User: The target is the J domain of DnaJ from a Marinomonas species, the part of this chaperone that stimulates its partner DnaK.
Target sequence: DYYDVLGVAKDADKKDIKKAYRSLANKYHPDKNPDNPEALDKFKELAEAYEILSSDDKRAAYDRFG
The binder is an antibody Fv, VH plus VL, each chain numbered sequentially from its first residue.
Starting VH and VL: VH: QVQLQESGPGLVKPSETLSLTCTVSGGLTIGRGANLGWIRQPPGKGLEWIGSILSAELTFYNPSLKSRVTISVDTSKNQFSLKMNSMTAADTAVYYCARLTFIFLGEDGGDSDVIIDYWGQGTLVTVSS VL: QSALTQPPSVSGAPGQRVAISCTGSSADVLDLDYVHWYQQLPRTAPKLLIYGTSNRPSGVPDRFSGSQSGTSASLVITGLQPEDEADYFCQSSADGLQTLVFGTGTKVTVL

In silico complex, binder last:
Amino acid sequence: DYYDVLGVAKDADKKDIKKAYRSLANKYHPDKNPDNPEALDKFKELAEAYEILSSDDKRAAYDRFG
Amino acid sequence: QVQLQESGPGLVKPSETLSLTCTVSGGLTIGRGANLGWIRQPPGKGLEWIGSILSAELTFYNPSLKSRVTISVDTSKNQFSLKMNSMTAADTAVYYCARLTFIFLGEDGGDSDVIIDYWGQGTLVTVSS
Amino acid sequence: QSALTQPPSVSGAPGQRVAISCTGSSADVLDLDYVHWYQQLPRTAPKLLIYGTSNRPSGVPDRFSGSQSGTSASLVITGLQPEDEADYFCQSSADGLQTLVFGTGTKVTVL
Repeated sequence: DYYDVLGVAKDADKKDIKKAYRSLANKYHPDKNPDNPEALDKFKELAEAYEILSSDDKRAAYDRFG
Repeated sequence: QVQLQESGPGLVKPSETLSLTCTVSGGLTIGRGANLGWIRQPPGKGLEWIGSILSAELTFYNPSLKSRVTISVDTSKNQFSLKMNSMTAADTAVYYCARLTFIFLGEDGGDSDVIIDYWGQGTLVTVSS
Repeated sequence: QSALTQPPSVSGAPGQRVAISCTGSSADVLDLDYVHWYQQLPRTAPKLLIYGTSNRPSGVPDRFSGSQSGTSASLVITGLQPEDEADYFCQSSADGLQTLVFGTGTKVTVL
């Protein structure tokens, strides 16, 4: 669940979603964590969740179908 | 010091595919952690980000270009490449490869963003019959 | 939403102050994001000038400063020098720090 991945409530607003993403991305970004495949996998999850939840259209579709 | 050098044809015919390669040297190994990208600049005009590849694996593209752009990596040669299909005269530009870097910001260092800290010298690609 | 708007040109005499604005077409994006600035001297690649809105990398003179308020960012050059004649571009990120958006560019002319 993308909301669980970012650690935000299902009714979180865009600012909260962006702040949560930036905090987690700061921790797991491959640039900061070279040679760490677990961090890369975490970052991929974060980026996927953020791509969906940060767009009004994609988020609405996710909430209906996912 | 990180060095980036573009190579490829300077002339491309309309409707054909551009293929450029960037050779990376100076202590940066393409692979886990490296964030590398392509930017272009039409003559006398501004900069346009084309796309990037993170950790030799994750690609991100400018939405206006993504239907015709592919970025790929050859880690054994420490190179990454740009292919752009269906070239037109509007695609005439200087093409730069670049290293993107994740920086820490904010009072606590708890915020972040991405900048470009190294640029290649650029290569002019002209689209002409 | 991907455009950052800058004035096409600004000019000043040596020693004067010039300011370059960078305005987002999406207020929410710039309100939450940092702006970075690049200097492009004639016939060269761009070079990082200001990052994180107001930070100067090593080697950048303190006559360059940046600030940001709401939907607009500003690069100020005080004590304008002939070598400051260049194009200046702002840049921001979008889509979760994975995409880059550049400003339209400003030519600074030293009179």
What does the site look like?

Expert: It mixes charge and grease. The target's helices offer Lys15, Lys18, Arg22 and Lys44 beside Tyr21 and Phe43; a nearby loop and helix start add His29, Pro30 and Asp31. In the starting design, VL Asp31 and Asp33 pair with the basic residues, while VH Leu54, Leu58 and Phe102 cover greasier ground. All of this, structures and binding effects alike, is computed; nothing here has been measured. The starting design is the first incumbent, and each mutant is compared with the incumbent of the moment.

User: Take histidine in place of VH Leu54, in CDR-H2. Is that substitution positive, negative or null for predicted affinity?

Expert: Negative, most likely, so the incumbent stays. Leu54 rests on target His29, Pro30 and Phe43, and the model can't place the mutant's histidine reliably. Perhaps a more polar ring suits this greasy patch less well.

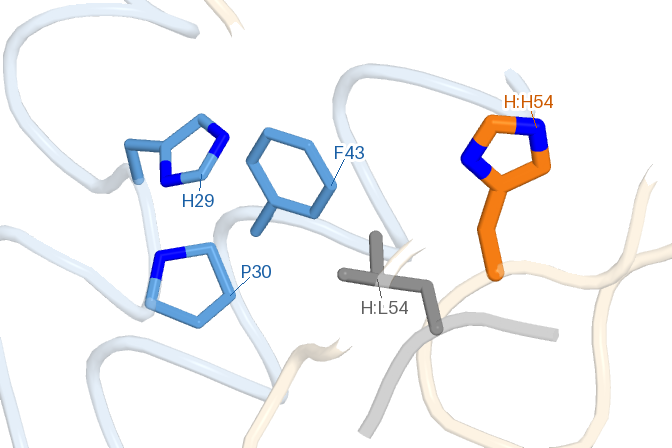
VH Leu54 to His, old side chain gray and new one orange, with target His29, Pro30 and Phe43 in blue. Each close-up shows one of several predicted models, with close polar atoms joined by dashes; the description keeps to bonds found in a majority of the models.

User: Next, valine in place of VH Ile30 in CDR-H1, together with lysine in place of VH Thr101 in CDR-H3. Tighter or looser predicted binding?

Expert: Tighter, by prediction, and this mutant becomes the incumbent. Position 30 has no steady contact before or after. Thr101 hydrogen-bonds to target Asp31; Lys101 only grazes it, though its positive charge may still suit that acid. Elsewhere, VH Phe60 gains target Ala47 and VH Lys66 a salt bridge with Glu51, while VH Leu54 loses His29, VL Leu32 loses Lys15 and VL Leu97 loses Tyr21. The two substitutions can't be credited separately.

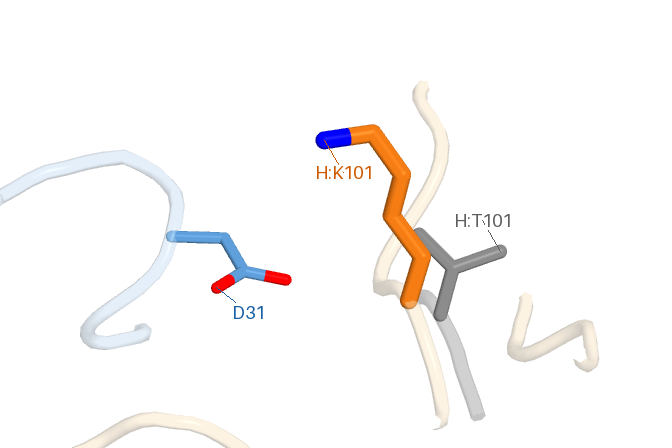
VH Thr101 to Lys, near target Asp31.

User: Now two in CDR-H2: glutamine in place of VH Glu57 and glycine in place of VH Leu58. Might this mutant be expected to bind more poorly?

Expert: Yes, much more poorly, by prediction; the incumbent stays. Glu57 forms a salt bridge with target Lys44, and Leu58 lies against Phe43 and Lys44. Neither replacement is placed with confidence. Glutamine lacks the charge and glycine the greasy side chain, a likely reason, though the shares can't be divided.

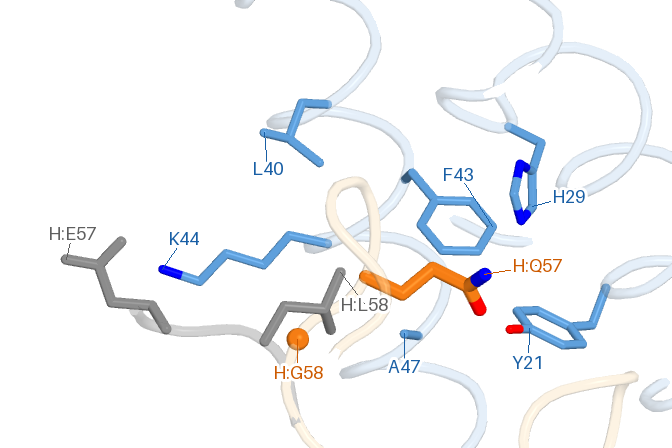
VH Glu57 to Gln and Leu58 to Gly, laid onto the earlier design's pose, near target Phe43 and Lys44.

User: What about tyrosine in place of VH Ser55, in CDR-H2, with leucine in place of VH Phe102, in CDR-H3? A weaker or stronger partner?

Expert: Weaker, it appears from the predictions, and the incumbent is kept. Ser55 only brushes target Leu40, whereas Tyr55 sits on Pro30 and hydrogen-bonds to its backbone. Leu102 keeps His29 and Asp31 but loses Asn26 and the backbone hydrogen bond to Asp31. VH Asn35, VH Asp113 and VL Ala94 gain hydrogen bonds or a salt bridge; VH Leu54 leaves Pro30. The smaller, non-aromatic Leu102 may cost more than Tyr55 brings, but the pair isn't separated.

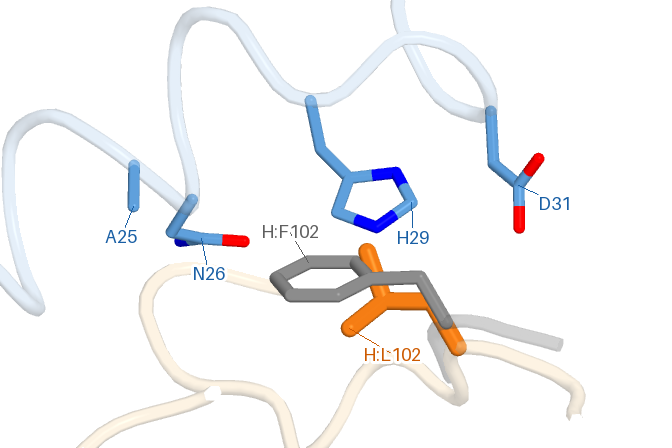
VH Phe102 to Leu, near target Asn26, His29 and Asp31.

User: Consider aspartate in place of VH Gly110, in CDR-H3. Positive, negative or null for predicted affinity?

Expert: Null, most likely, so the incumbent doesn't change. Both glycine and aspartate merely touch target Asn26. The added negative charge finds no clear partner, which may be why little changes.

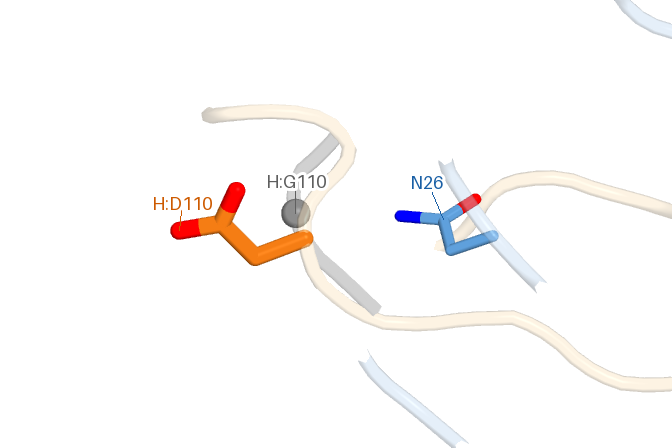
VH Gly110 to Asp, near target Asn26.

User: Then phenylalanine twice: in place of VH Ile116, in CDR-H3, and of VL Leu97, in CDR-L3. Tighter or looser?

Expert: Looser, by prediction; the incumbent stands. Position 116 has no steady contact either way. VL Leu97 leans on target Arg22, while Phe97 moves to Tyr21 and Ala25. VH Ser55 and Asn35 gain contacts, but VH Leu54 loses Pro30 and VH Phe102 loses Asp31. The larger ring may disturb the fit, though the model can't say which substitution matters.

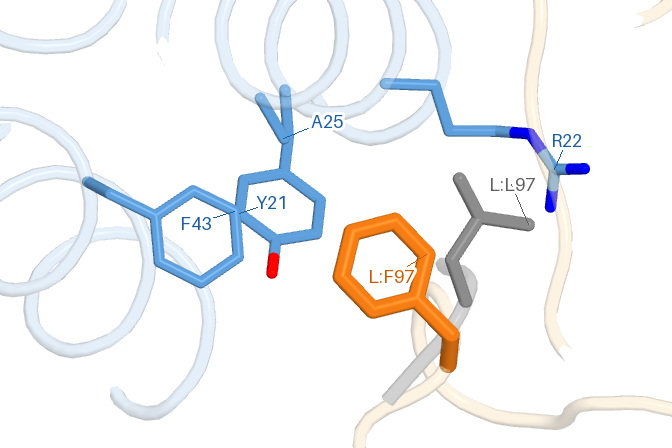
VL Leu97 to Phe, near target Tyr21, Arg22 and Ala25.

User: How about glutamine in place of VH Ser112, in CDR-H3? Might it be expected to bind more poorly?

Expert: Yes, poorer binding is predicted, and the incumbent remains. The backbone of Ser112 hydrogen-bonds to target Arg22; with glutamine, the model settles on no reliable position. The longer side chain may be hard to fit here.

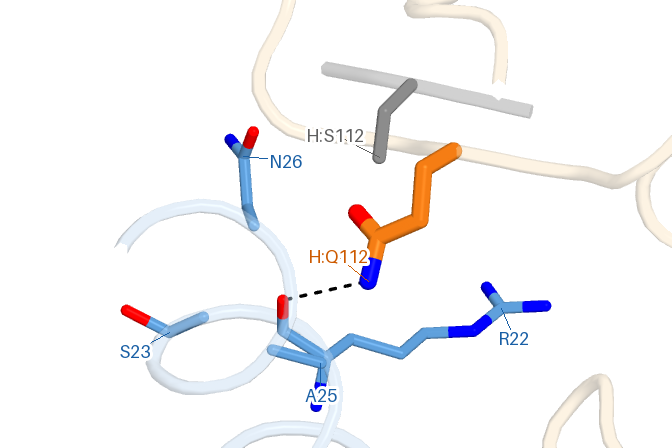
VH Ser112 to Gln, near target Arg22 and Asn26.

User: And asparagine in place of VH Gly33, in CDR-H1? Weaker or stronger?

Expert: Weaker, as modelled, so the incumbent is retained. Gly33 lightly touches target Pro30 and Leu40; Asn33 holds no steady contact. VH Gly110 gains a backbone hydrogen bond to Asn26 and VL Leu32 regains Lys15, but VL Leu97 leaves Arg22. Possibly there is little room for anything bulkier than glycine.

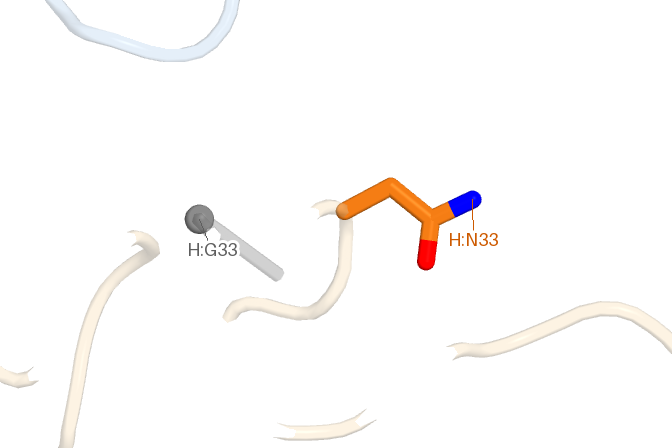
VH Gly33 to Asn, the old binder laid onto the new pose, with no target residue close enough to draw.

User: Now isoleucine at that same VH Gly33, with glycine in place of VH Leu54. How would you rate the pair for predicted affinity?

Expert: Negative, most likely; the incumbent holds. Neither new residue is placed dependably. Gly54 gives up the greasy side chain that lies on target Pro30 and Phe43, a plausible cost, but Ile33 may contribute too.

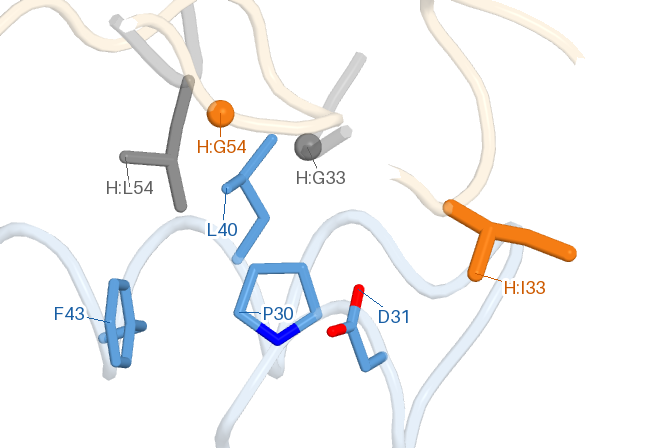
VH Leu54 to Gly and Gly33 to Ile, near target Pro30, Leu40 and Phe43.

User: Try tyrosine in place of VH Phe60, in CDR-H2, and arginine in place of VL Gly96, in CDR-L3. Tighter or looser?

Expert: Looser, by prediction, and the incumbent survives. That is despite VL Arg96 lying on target Tyr50 and forming a salt bridge with Glu51. VH Lys66 loses its own salt bridge with Glu51, VH Glu57 loses Lys44, and Tyr60 barely reaches Ala47. One acid may simply have swapped basic partners; the substitutions aren't separated.

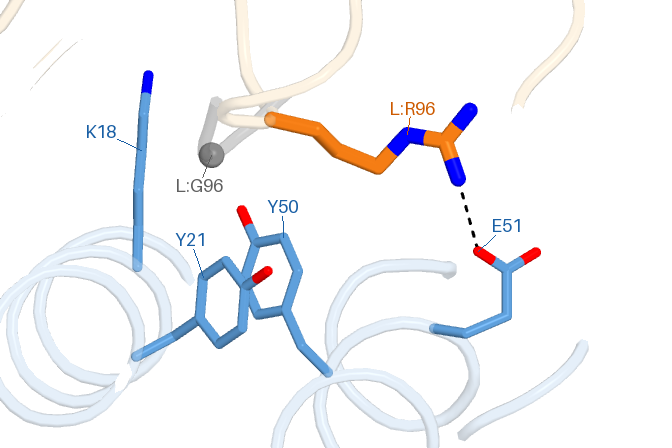
VL Gly96 to Arg, near target Tyr50 and Glu51.

User: Phenylalanine in place of VH Arg32, in CDR-H1: should that bind more poorly?

Expert: No; predicted binding is about the same, and the incumbent stays. Arg32 has a salt bridge with target Asp35, which uncharged Phe32 can't form; it only skims Leu40. That salt bridge may add little overall.

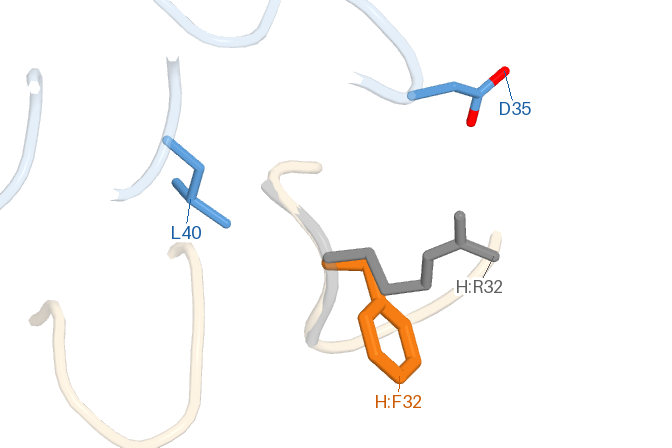
VH Arg32 to Phe, near target Asp35 and Leu40.

User: Back in CDR-H2, methionine in place of VH Ser55 and tyrosine in place of VH Glu57. A weaker or stronger partner?

Expert: Weaker, on the predictions, so the incumbent is unchanged. Neither new side chain gets a trustworthy position. Tyr57 lacks the negative charge that Glu57 offers target Lys44, which may hurt, but Met55 can't be cleared.

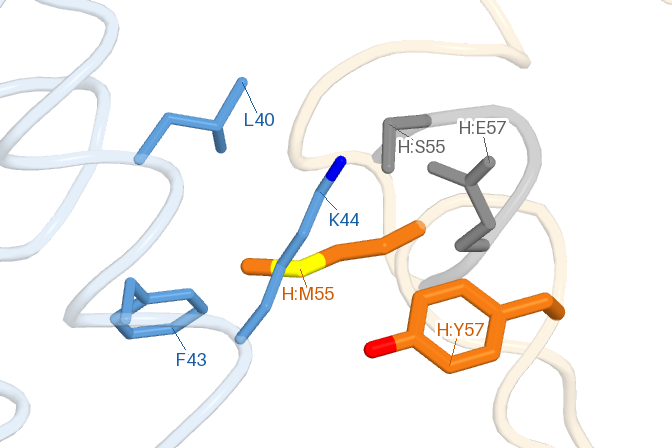
VH Ser55 to Met and Glu57 to Tyr, near target Leu40, Phe43 and Lys44.

User: Glycine alone in place of VH Ser55, then. Positive, negative or null?

Expert: Negative, most likely; the incumbent keeps its place. Ser55's faint touch on target Leu40 disappears. VH Leu54 regains His29, while VH Lys66 loses its salt bridge with Glu51. These modest changes don't clearly explain the predicted drop.

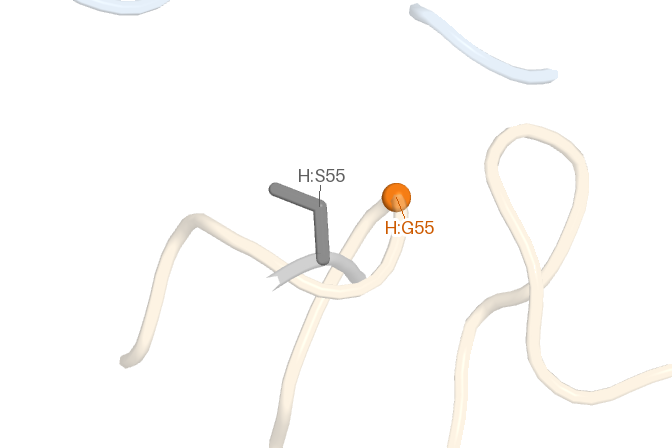
VH Ser55 to Gly, the old binder laid onto the new pose, with no target residue close enough to draw.

User: And arginine at VH Ser55? Tighter or looser?

Expert: Much tighter, by prediction, and this mutant is the new incumbent. Arg55 forms a salt bridge with target Asp31 and lies on Pro30 and Pro34. Its positive charge suits that acid, something tyrosine, methionine and glycine couldn't offer. The pose also shifts: VH Asn35 and Ser112 gain hydrogen bonds to Asp31 and Asn26, and VL Asp28 a backbone one to Lys18, while VH Leu54, Glu57 and Leu58 lose contacts with Pro30, Lys44 and Phe43.

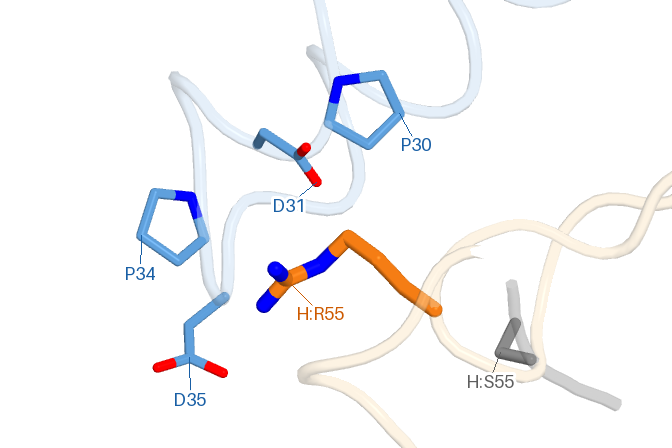
VH Ser55 to Arg, the old binder laid onto the new pose, near target Pro30, Asp31 and Pro34.

User: With that incumbent, put glutamate in place of VH Gly110. Would poorer binding be expected?

Expert: Yes, far poorer, by prediction; the incumbent stays. The backbone hydrogen bond from position 110 to target Asn26 persists, and VH Leu58 and Lys66 gain contacts. But VL Val29, Ala94 and Leu97 lose backbone hydrogen bonds to Lys18, Tyr50 and Tyr21. Why a change in VH would do this isn't clear from the contacts.

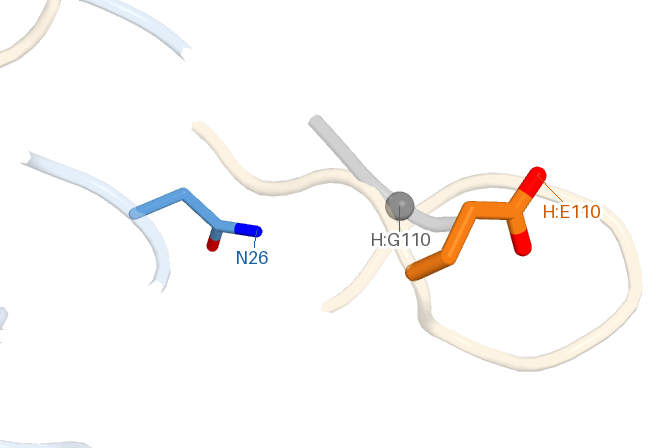
VH Gly110 to Glu, near target Asn26.

User: Finally for this pairing, leucine in place of VH Phe60 and serine in place of VL Leu97. Weaker or stronger?

Expert: Far weaker, the predictions suggest, and the incumbent stands. Phe60 lies on target Phe43; VL Leu97 covers Ala25 and makes a backbone hydrogen bond to Tyr21. Both positions lose steady contact. Less greasy surface is a likely cause, but the two losses are inseparable.

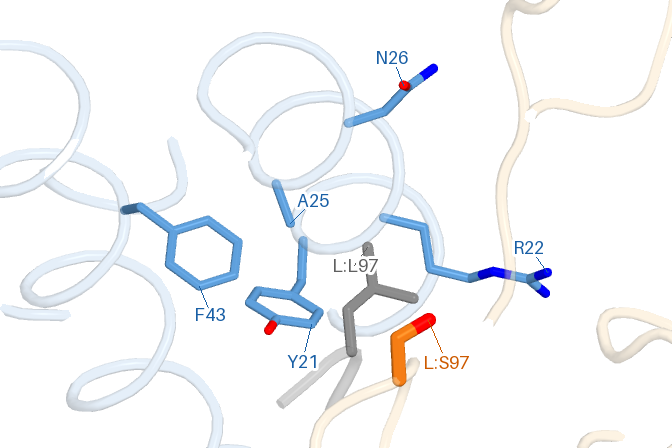
VL Leu97 to Ser, near target Tyr21 and Ala25.

User: So which design ends up best?

Expert: The arginine-55 mutant, which also carries VH Val30 and Lys101. It is predicted to bind far better than the starting design, with moderate confidence in its interface.
Final VH and VL: VH: QVQLQESGPGLVKPSETLSLTCTVSGGLTVGRGANLGWIRQPPGKGLEWIGSILRAELTFYNPSLKSRVTISVDTSKNQFSLKMNSMTAADTAVYYCARLKFIFLGEDGGDSDVIIDYWGQGTLVTVSS VL: QSALTQPPSVSGAPGQRVAISCTGSSADVLDLDYVHWYQQLPRTAPKLLIYGTSNRPSGVPDRFSGSQSGTSASLVITGLQPEDEADYFCQSSADGLQTLVFGTGTKVTVL

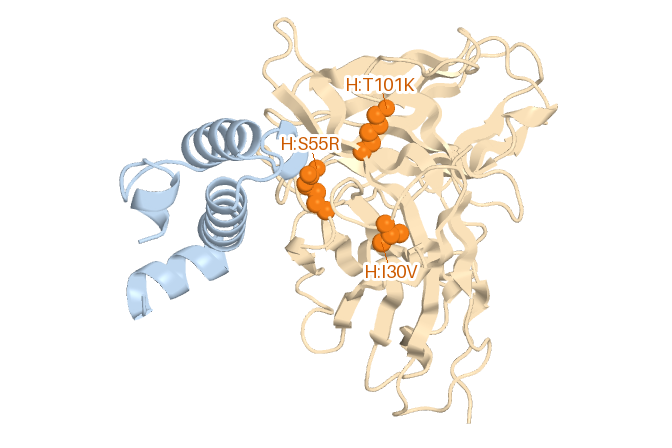
The whole final complex, target pale blue and binder pale orange, with side chains changed from the start as orange spheres.

User: What does this target want from a binder?

Expert: The predictions most clearly favor a long, positive side chain at VH 55, reaching target Asp31 beside Pro30 and Pro34. They also favor greasy side chains at VH 58, 60 and 102 and VL 97, against Leu40, Phe43, His29 and Ala25, though every test there came with a second substitution. VL Asp28, Asp31 and Asp33 meet Lys14, Lys15, Lys18 and Arg22; keeping those acids is sensible, but untested.

At VH 112, keep serine; at VH 33, keep glycine, since asparagine alone is predicted to hurt. Avoid glutamate at VH 110, even though aspartate looked neutral in an earlier incumbent. VH 32 seems tolerant. Leucine at VH 54 and glutamate at VH 57 were favored before the pose shifted, so their value now is less certain. Above all, a new contact isn't enough: VL Arg96 gained a salt bridge in a mutant predicted to bind worse.